The target was an ACB domain-containing protein from Clavicipitaceae.

Target sequence: MPAKPFTPTDNEAFNQAVAAANKFSDEGVQVSKDDQLRLYGLFKFSIGEEAPKGGLFDPTRRYMYDAYKKVVDEGKTVKEAQDEYVALVDKLKASGDKA

Starting nanobody (VHH), numbered sequentially along the chain: QVQLQESGGGLVQAGGSLRLSCAASERNIFILNYGWFRQGPGKEREFAAAIDLSDGSTYYADSVKGRFTISRDNDKNTVYLQMNSLKPDDTAVYYCAADRVYVPGNPYDPSDYNYWGQGTQVTVSS

Structure prediction before any mutation:
Amino acid sequence: MPAKPFTPTDNEAFNQAVAAANKFSDEGVQVSKDDQLRLYGLFKFSIGEEAPKGGLFDPTRRYMYDAYKKVVDEGKTVKEAQDEYVALVDKLKASGDKA
Amino acid sequence: QVQLQESGGGLVQAGGSLRLSCAASERNIFILNYGWFRQGPGKEREFAAAIDLSDGSTYYADSVKGRFTISRDNDKNTVYLQMNSLKPDDTAVYYCAADRVYVPGNPYDPSDYNYWGQGTQVTVSS
């Protein structure tokens, strides 16, 4: 039967940040459009997967692919992408507490 | 914040067909998965079908495989559930759900969906 699409990495801080981000909607944390795309791009790169190159007429797929491509073009290591994901999740969680 | 609205429910004879639609409001949010879940009389909510918008993969509960088809309108932010060969056991309230793009979700797990519609009743008579 179906398995979860995310296999935890050996980076526990990153794994915990993913779990925290998964709760943002339940906790009322607002995530801007830009931050949503940044988290997506960082996530795909952090787990060693390419974002699917979507159909040309699907803006959502295009934005998602472009977000991933931006992380690739920045020349980050996987560890650096994982660290940035953690930092962004922590920032968003702190901002949501003040809302 | 995404708002989801289902339509297309109703009363149908066994063996018939219905097409459910789910329209998402166009806000500043990106959706990874759309899912359809259903809750029949006296039953727990159960997974029916899902589509992953990043790659187009589709997922179905064993109970609906071959009879239901989930699809997306590329020109609109609308997801459909085509339901054929309907049976009385398909009687349920059908809920559309959506999962955000920035966190991986299990398309089968209702707890991984952030946004839910109000539901639309499907009743299949004998």

All structures and binding outcomes here were computed, and no affinity measurement backs them up.

## Variant 1: Y102S

Y102S, in the binder's CDR3, was predicted to impair binding. Neither the starting design nor this variant could be placed reliably on the target, so no particular contact explained the cost of trading an aromatic ring for a small polar group.

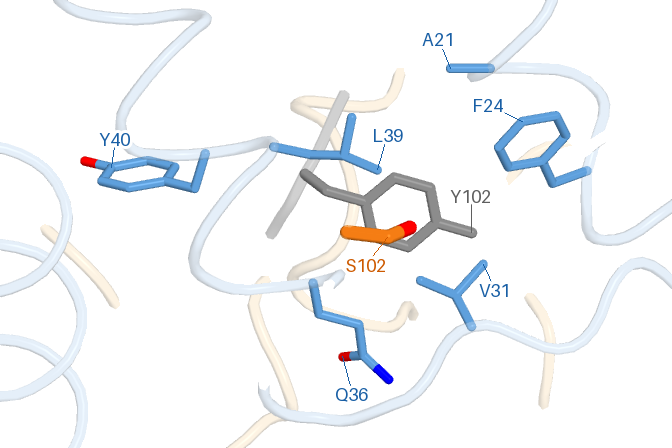
Y102S near target A21, F24, Q36 and L39, with the old side chain gray, the new one orange and target residues blue. Here and below, any dashes link polar atoms that lie close in one sampled model; the text goes by what most predictions agree on, which may be fewer bonds.

## Variant 2: V103I

Predicted binding also fell with V103I, next door in CDR3. Isoleucine adds just one carbon, but with the pose still uncertain, there was no telling whether it crowded anything.

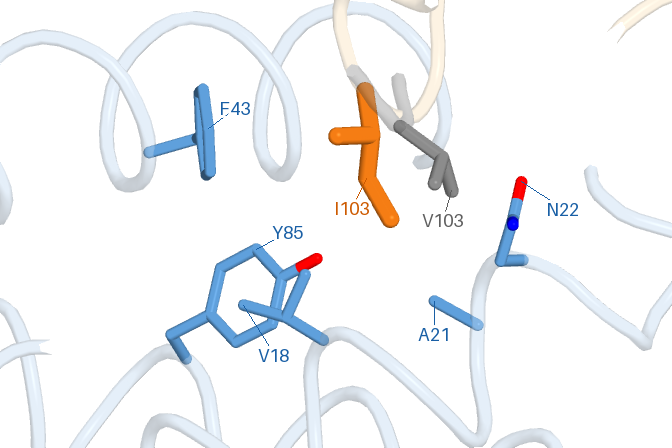
V103I with target V18, A21, N22 and F43.

## Variant 3: D55S

D55S, in CDR2, left predicted binding about the same. A pose did emerge, with the serine's backbone hydrogen-bonded to target R61, but removing the acid brought no net gain, and the starting sequence remained the working design.

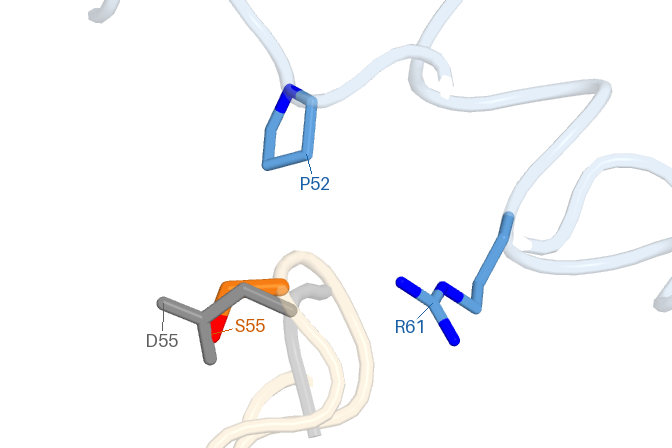
D55S with target P52 and R61.

## Variant 4: Y102M

Y102M was predicted to impair binding, and the complex stayed poorly defined. A flexible hydrophobic chain had also failed to replace the tyrosine, suggesting that greasiness alone was insufficient there.

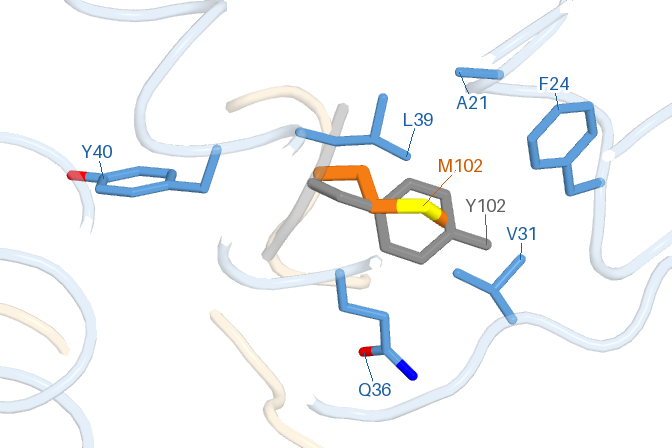
Y102M with target A21, F24, Q36 and L39.

## Variant 5: F30L

F30L, in CDR1, was predicted to improve binding and became the working design. The previously uncertain pose settled, with leucine lying against target K33, Q36 and L37 and its backbone hydrogen-bonding to Q36. A smaller aliphatic group probably fitted this helical surface more easily than a rigid ring.

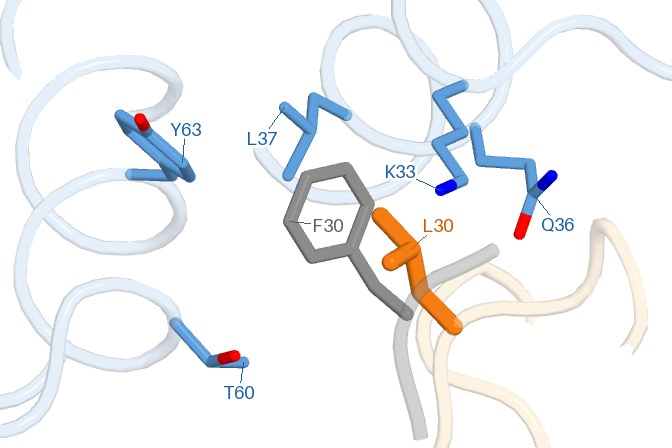
F30L with target K33, Q36 and L37.

## Variant 6: L30I/Y102L/Y115W

L30I/Y102L/Y115W was predicted to impair binding severely, and the pose became unreliable again. In the working design, L30 had held the CDR1 patch, Y102 had nestled among target A21, F24, V31, Q36 and L39, and Y115 in CDR3 had hydrogen-bonded to target S25. Losing Y102 was a plausible cause given the earlier variants, but the substitutions could not be separated.

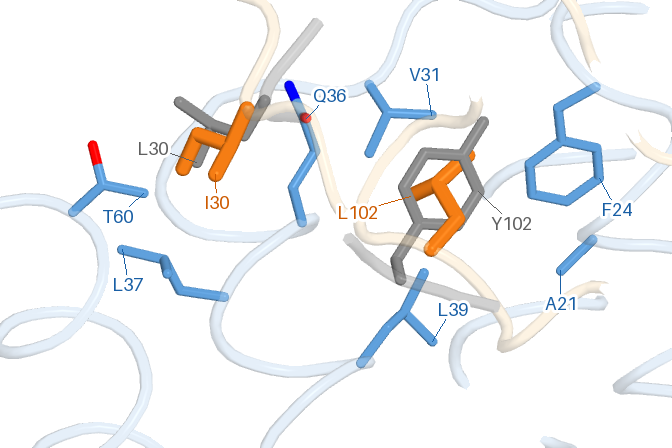
Y102L and L30I with target F24, Q36, L37 and L39.

## Variant 7: L30A/S54D/Y102F

With L30A/S54D/Y102F, predicted binding declined and no dependable pose remained. Alanine removed most of the side chain that had met target K33, Q36 and L37. Aspartate put a charge where CDR2's S54 had rested against target P52 and M64, and phenylalanine dropped the Y102 hydroxyl. Any of these could have contributed.

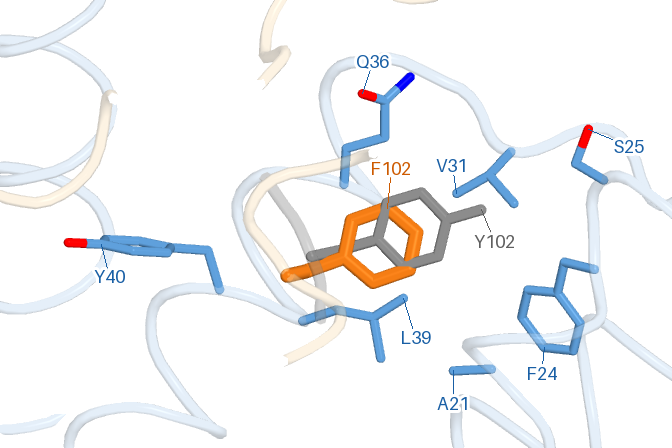
Y102F with target A21, F24, Q36 and L39.

## Variant 8: N114D

N114D, in CDR3, was predicted to improve binding and joined the working design. The asparagine had only grazed target N22, whereas the aspartate formed a salt bridge with target K4. Binder V103 and D112 also engaged K4, while some CDR3 packing against target P5, A21 and N22 disappeared. Pairing an acid with that lysine likely outweighed the losses.

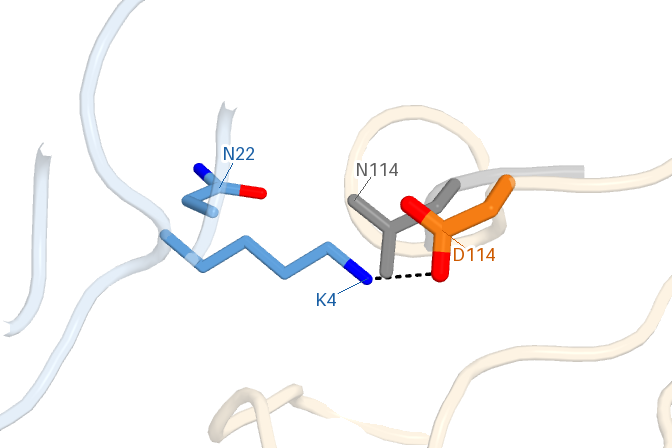
N114D with target K4 and N22.

## Variant 9: G105V

A large drop in predicted binding followed G105V in CDR3. Glycine had brushed target K4, but valine made no lasting contact, and binder V103 and D112 lost interactions with that lysine. Binder R72, in the framework, also came near the like-charged target R61. Valine's more restricted backbone may have disturbed this particular arrangement around K4.

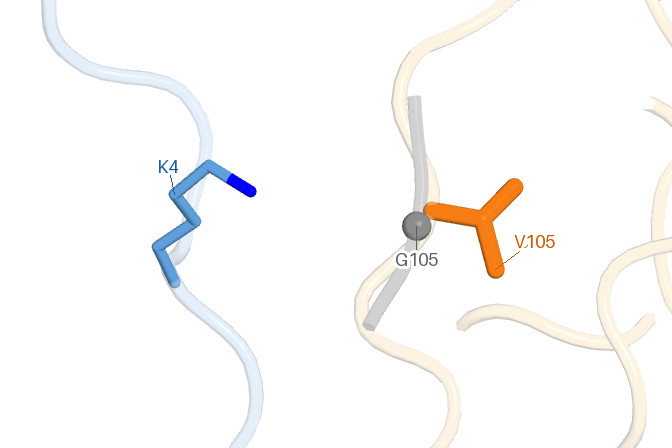
G105V with target K4.

## Variant 10: D55Q

D55Q was predicted to impair binding. Glutamine kept the aspartate's contact with target P52 and added a backbone hydrogen bond to target R61, while binder Y102 shifted from target A21 toward V31. These contacts did not clearly explain the decline. As with serine, the bond to R61 brought no overall benefit.

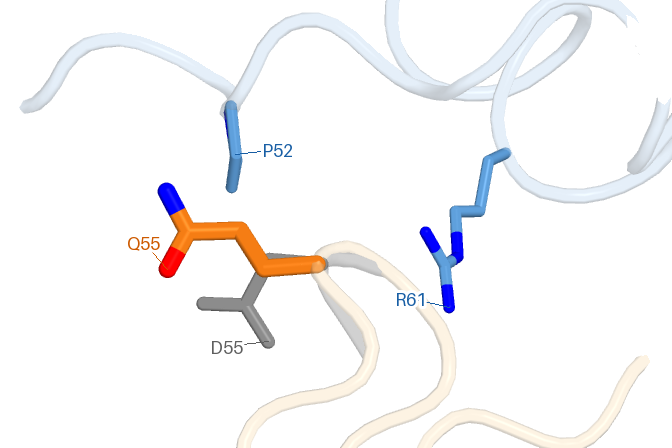
D55Q with target P52 and R61.

## Variant 11: R100T

R100T, in CDR3, was predicted to impair binding sharply. Despite sitting near the positive target K4, arginine had hydrogen-bonded to the backbone of target A21 and N22 and to the N22 side chain, and had leaned on S25. Threonine, probably too short, maintained none of this. The salt bridge from binder D114 to K4 and the contact from binder P104 to target F6 vanished too.

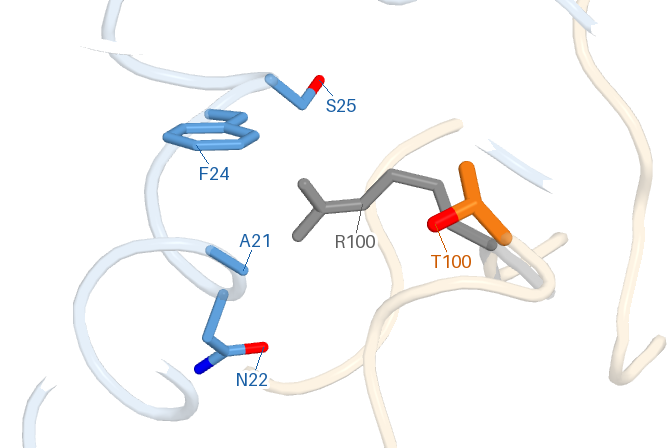
R100T with target A21, N22 and S25.

## Variant 12: L30I/L32K/G105V

L30I/L32K/G105V was predicted to improve binding, and all three substitutions entered the working design. Isoleucine preserved leucine's contacts with target K33, Q36 and L37. Nearby in CDR1, L32 had scarcely reached target M64, whereas lysine lay against both Y40 and M64, presumably using its long hydrocarbon stem. Binder V105 skimmed target P5 and P104 packed against it, while V103 and D112 let go of target K4.

The broader contact made L32K an attractive explanation, though it was never tried alone. G105V had been very costly by itself, so its effect apparently depended on the accompanying changes.

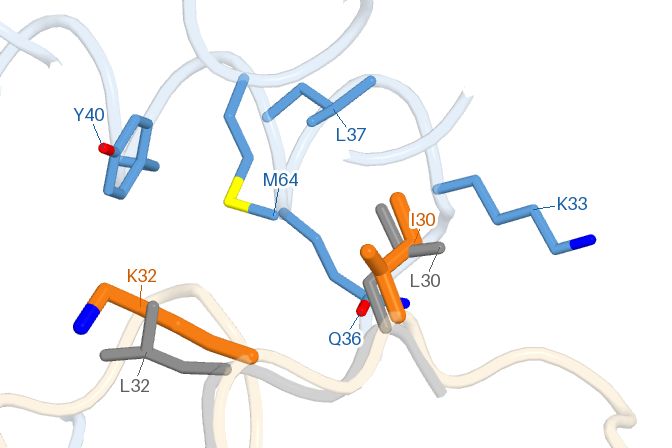
L30I and L32K with target K33, Q36, L37, Y40 and M64.

## Variant 13: Y102R

Y102R weakened predicted binding drastically and left the pose unresolved. Tyrosine had occupied a largely nonpolar site formed by target A21, F24, Q36 and L39, where a charged group would probably be hard to accommodate.

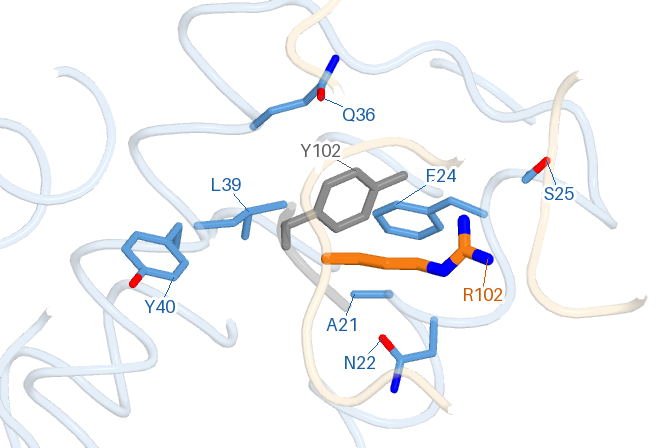
Y102R with target A21, F24, Q36 and L39.

## Variant 14: D55L/D109R/D114P

D55L/D109R/D114P was predicted to impair binding. Leucine retained the contact with target P52. Neither CDR3 aspartate had a persistent partner in the working design, with D114 no longer bridging to K4. In their place, R109 hydrogen-bonded to the backbone of target A3 and P114 lightly touched target S25, which binder Y115 now packed against as well. However, binder K32 lost target Y40. That loss may have mattered, but no single substitution could be blamed.

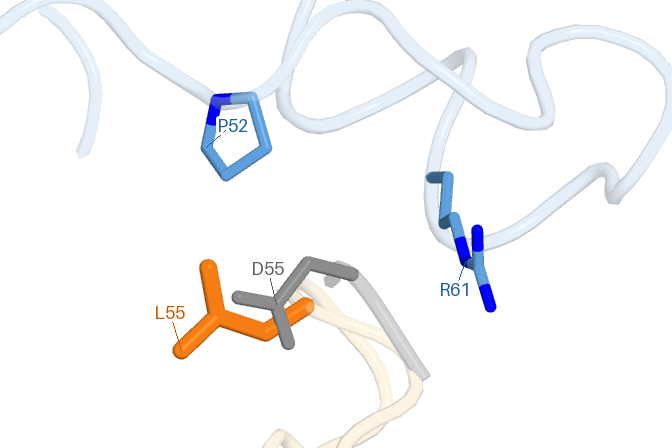
D55L with target P52 and R61.

## Variant 15: I29F

Predicted binding suffered with I29F in CDR1. Isoleucine had made glancing contact with target Q36, and the larger ring did little more against K33 and Q36. Meanwhile, binder I30 lost its packing against Q36, suggesting that the extra bulk had nudged a more useful neighbor aside.

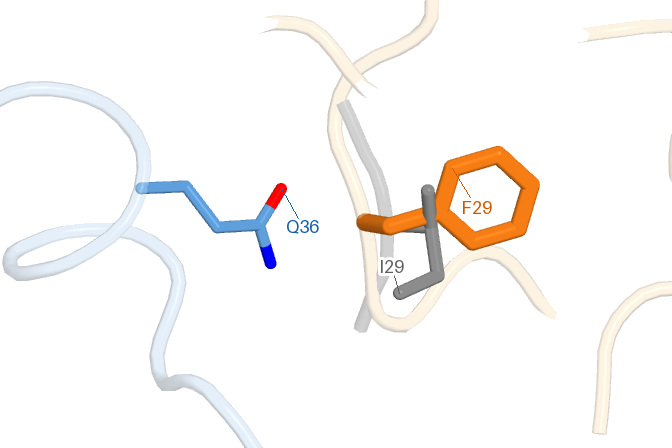
I29F with target Q36.

## Variant 16: D109H

D109H was predicted to improve binding and was carried forward. The contacts offered no explanation, since neither side chain held on to the target. Elsewhere, binder L53 lost a backbone hydrogen bond to target R61, and binder D114 approached the like-charged target D26. An indirect effect on CDR3 shape or charge was possible.

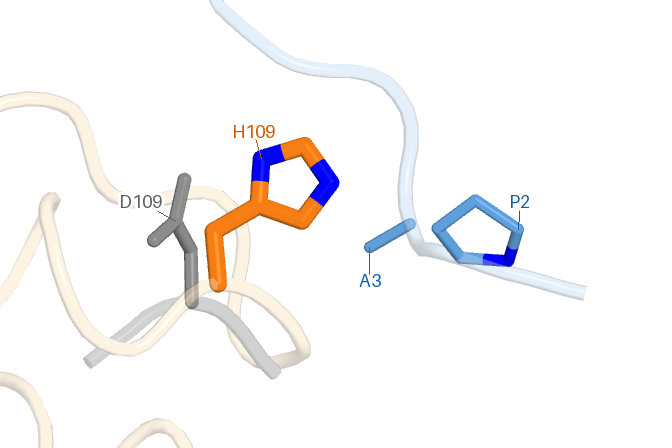
D109H with target P2 and A3.

## Variant 17: R100M

R100M was predicted to impair binding. Arginine had hydrogen-bonded to the backbone of target N22 and rested on S25. Methionine lay against target Q36 instead, and binder Y102 picked up target V31. Together with the threonine result, this suggested that the position needed both reach and a hydrogen-bond donor.

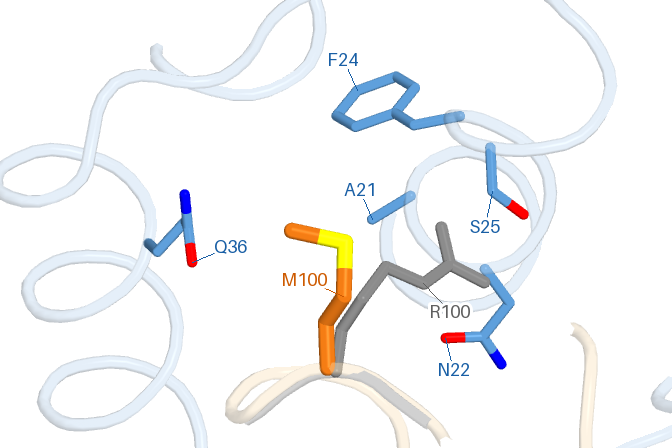
R100M with target N22, S25 and Q36.

## The final design and what the target favored

The best design overall was variant 16, carrying F30I/L32K/G105V/D109H/N114D relative to the start. It was predicted to bind far better than the starting nanobody, with a confidently modelled interface.

Final sequence: QVQLQESGGGLVQAGGSLRLSCAASERNIIIKNYGWFRQGPGKEREFAAAIDLSDGSTYYADSVKGRFTISRDNDKNTVYLQMNSLKPDDTAVYYCAADRVYVPVNPYHPSDYDYWGQGTQVTVSS

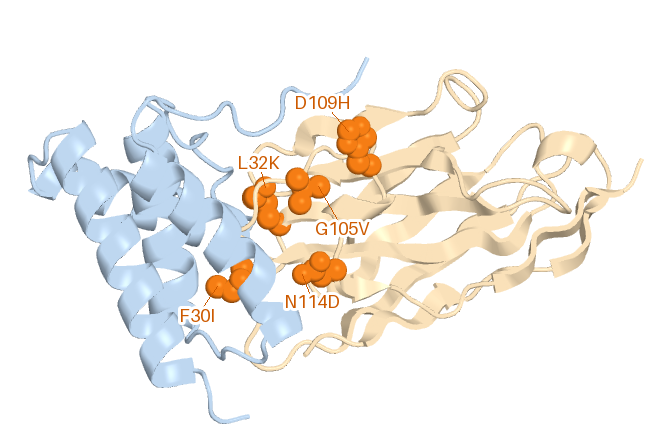
The whole final complex, with the target pale blue, the binder pale orange and side chains that differ from the start as orange spheres.

In CDR3, the predictions favored tyrosine at binder position 102, against target A21, F24, Q36 and L39, and arginine at 100, reaching the target N22 backbone. Every replacement tried at either position fared worse, alone or in combination. Around them, small nonpolar binder residues filled out the interface: V101 against target Q36, Y40 and M64, V103 against N22, and P104 against F6, V18 and F43.

In CDR1, the models preferred leucine or isoleucine at 30, beside target K33 and L37, with the backbone bonded to Q36. Lysine at 32, spanning target Y40 and M64, belonged to a favorable combination. CDR2 met target P52, R61 and M64 through the short polar S54 and D55. Binder R72 formed a salt bridge with target D58, and binder Y108 held target M1 and P2, though neither was varied. An acid at 114 helped when it paired with target K4, but that bridge did not survive into the final design.

The predictions argued against aromatic bulk at binder positions 29 and 30, isoleucine at 103, glutamine at 55, valine at 105 without accompanying changes, and above all giving up Y102 or R100.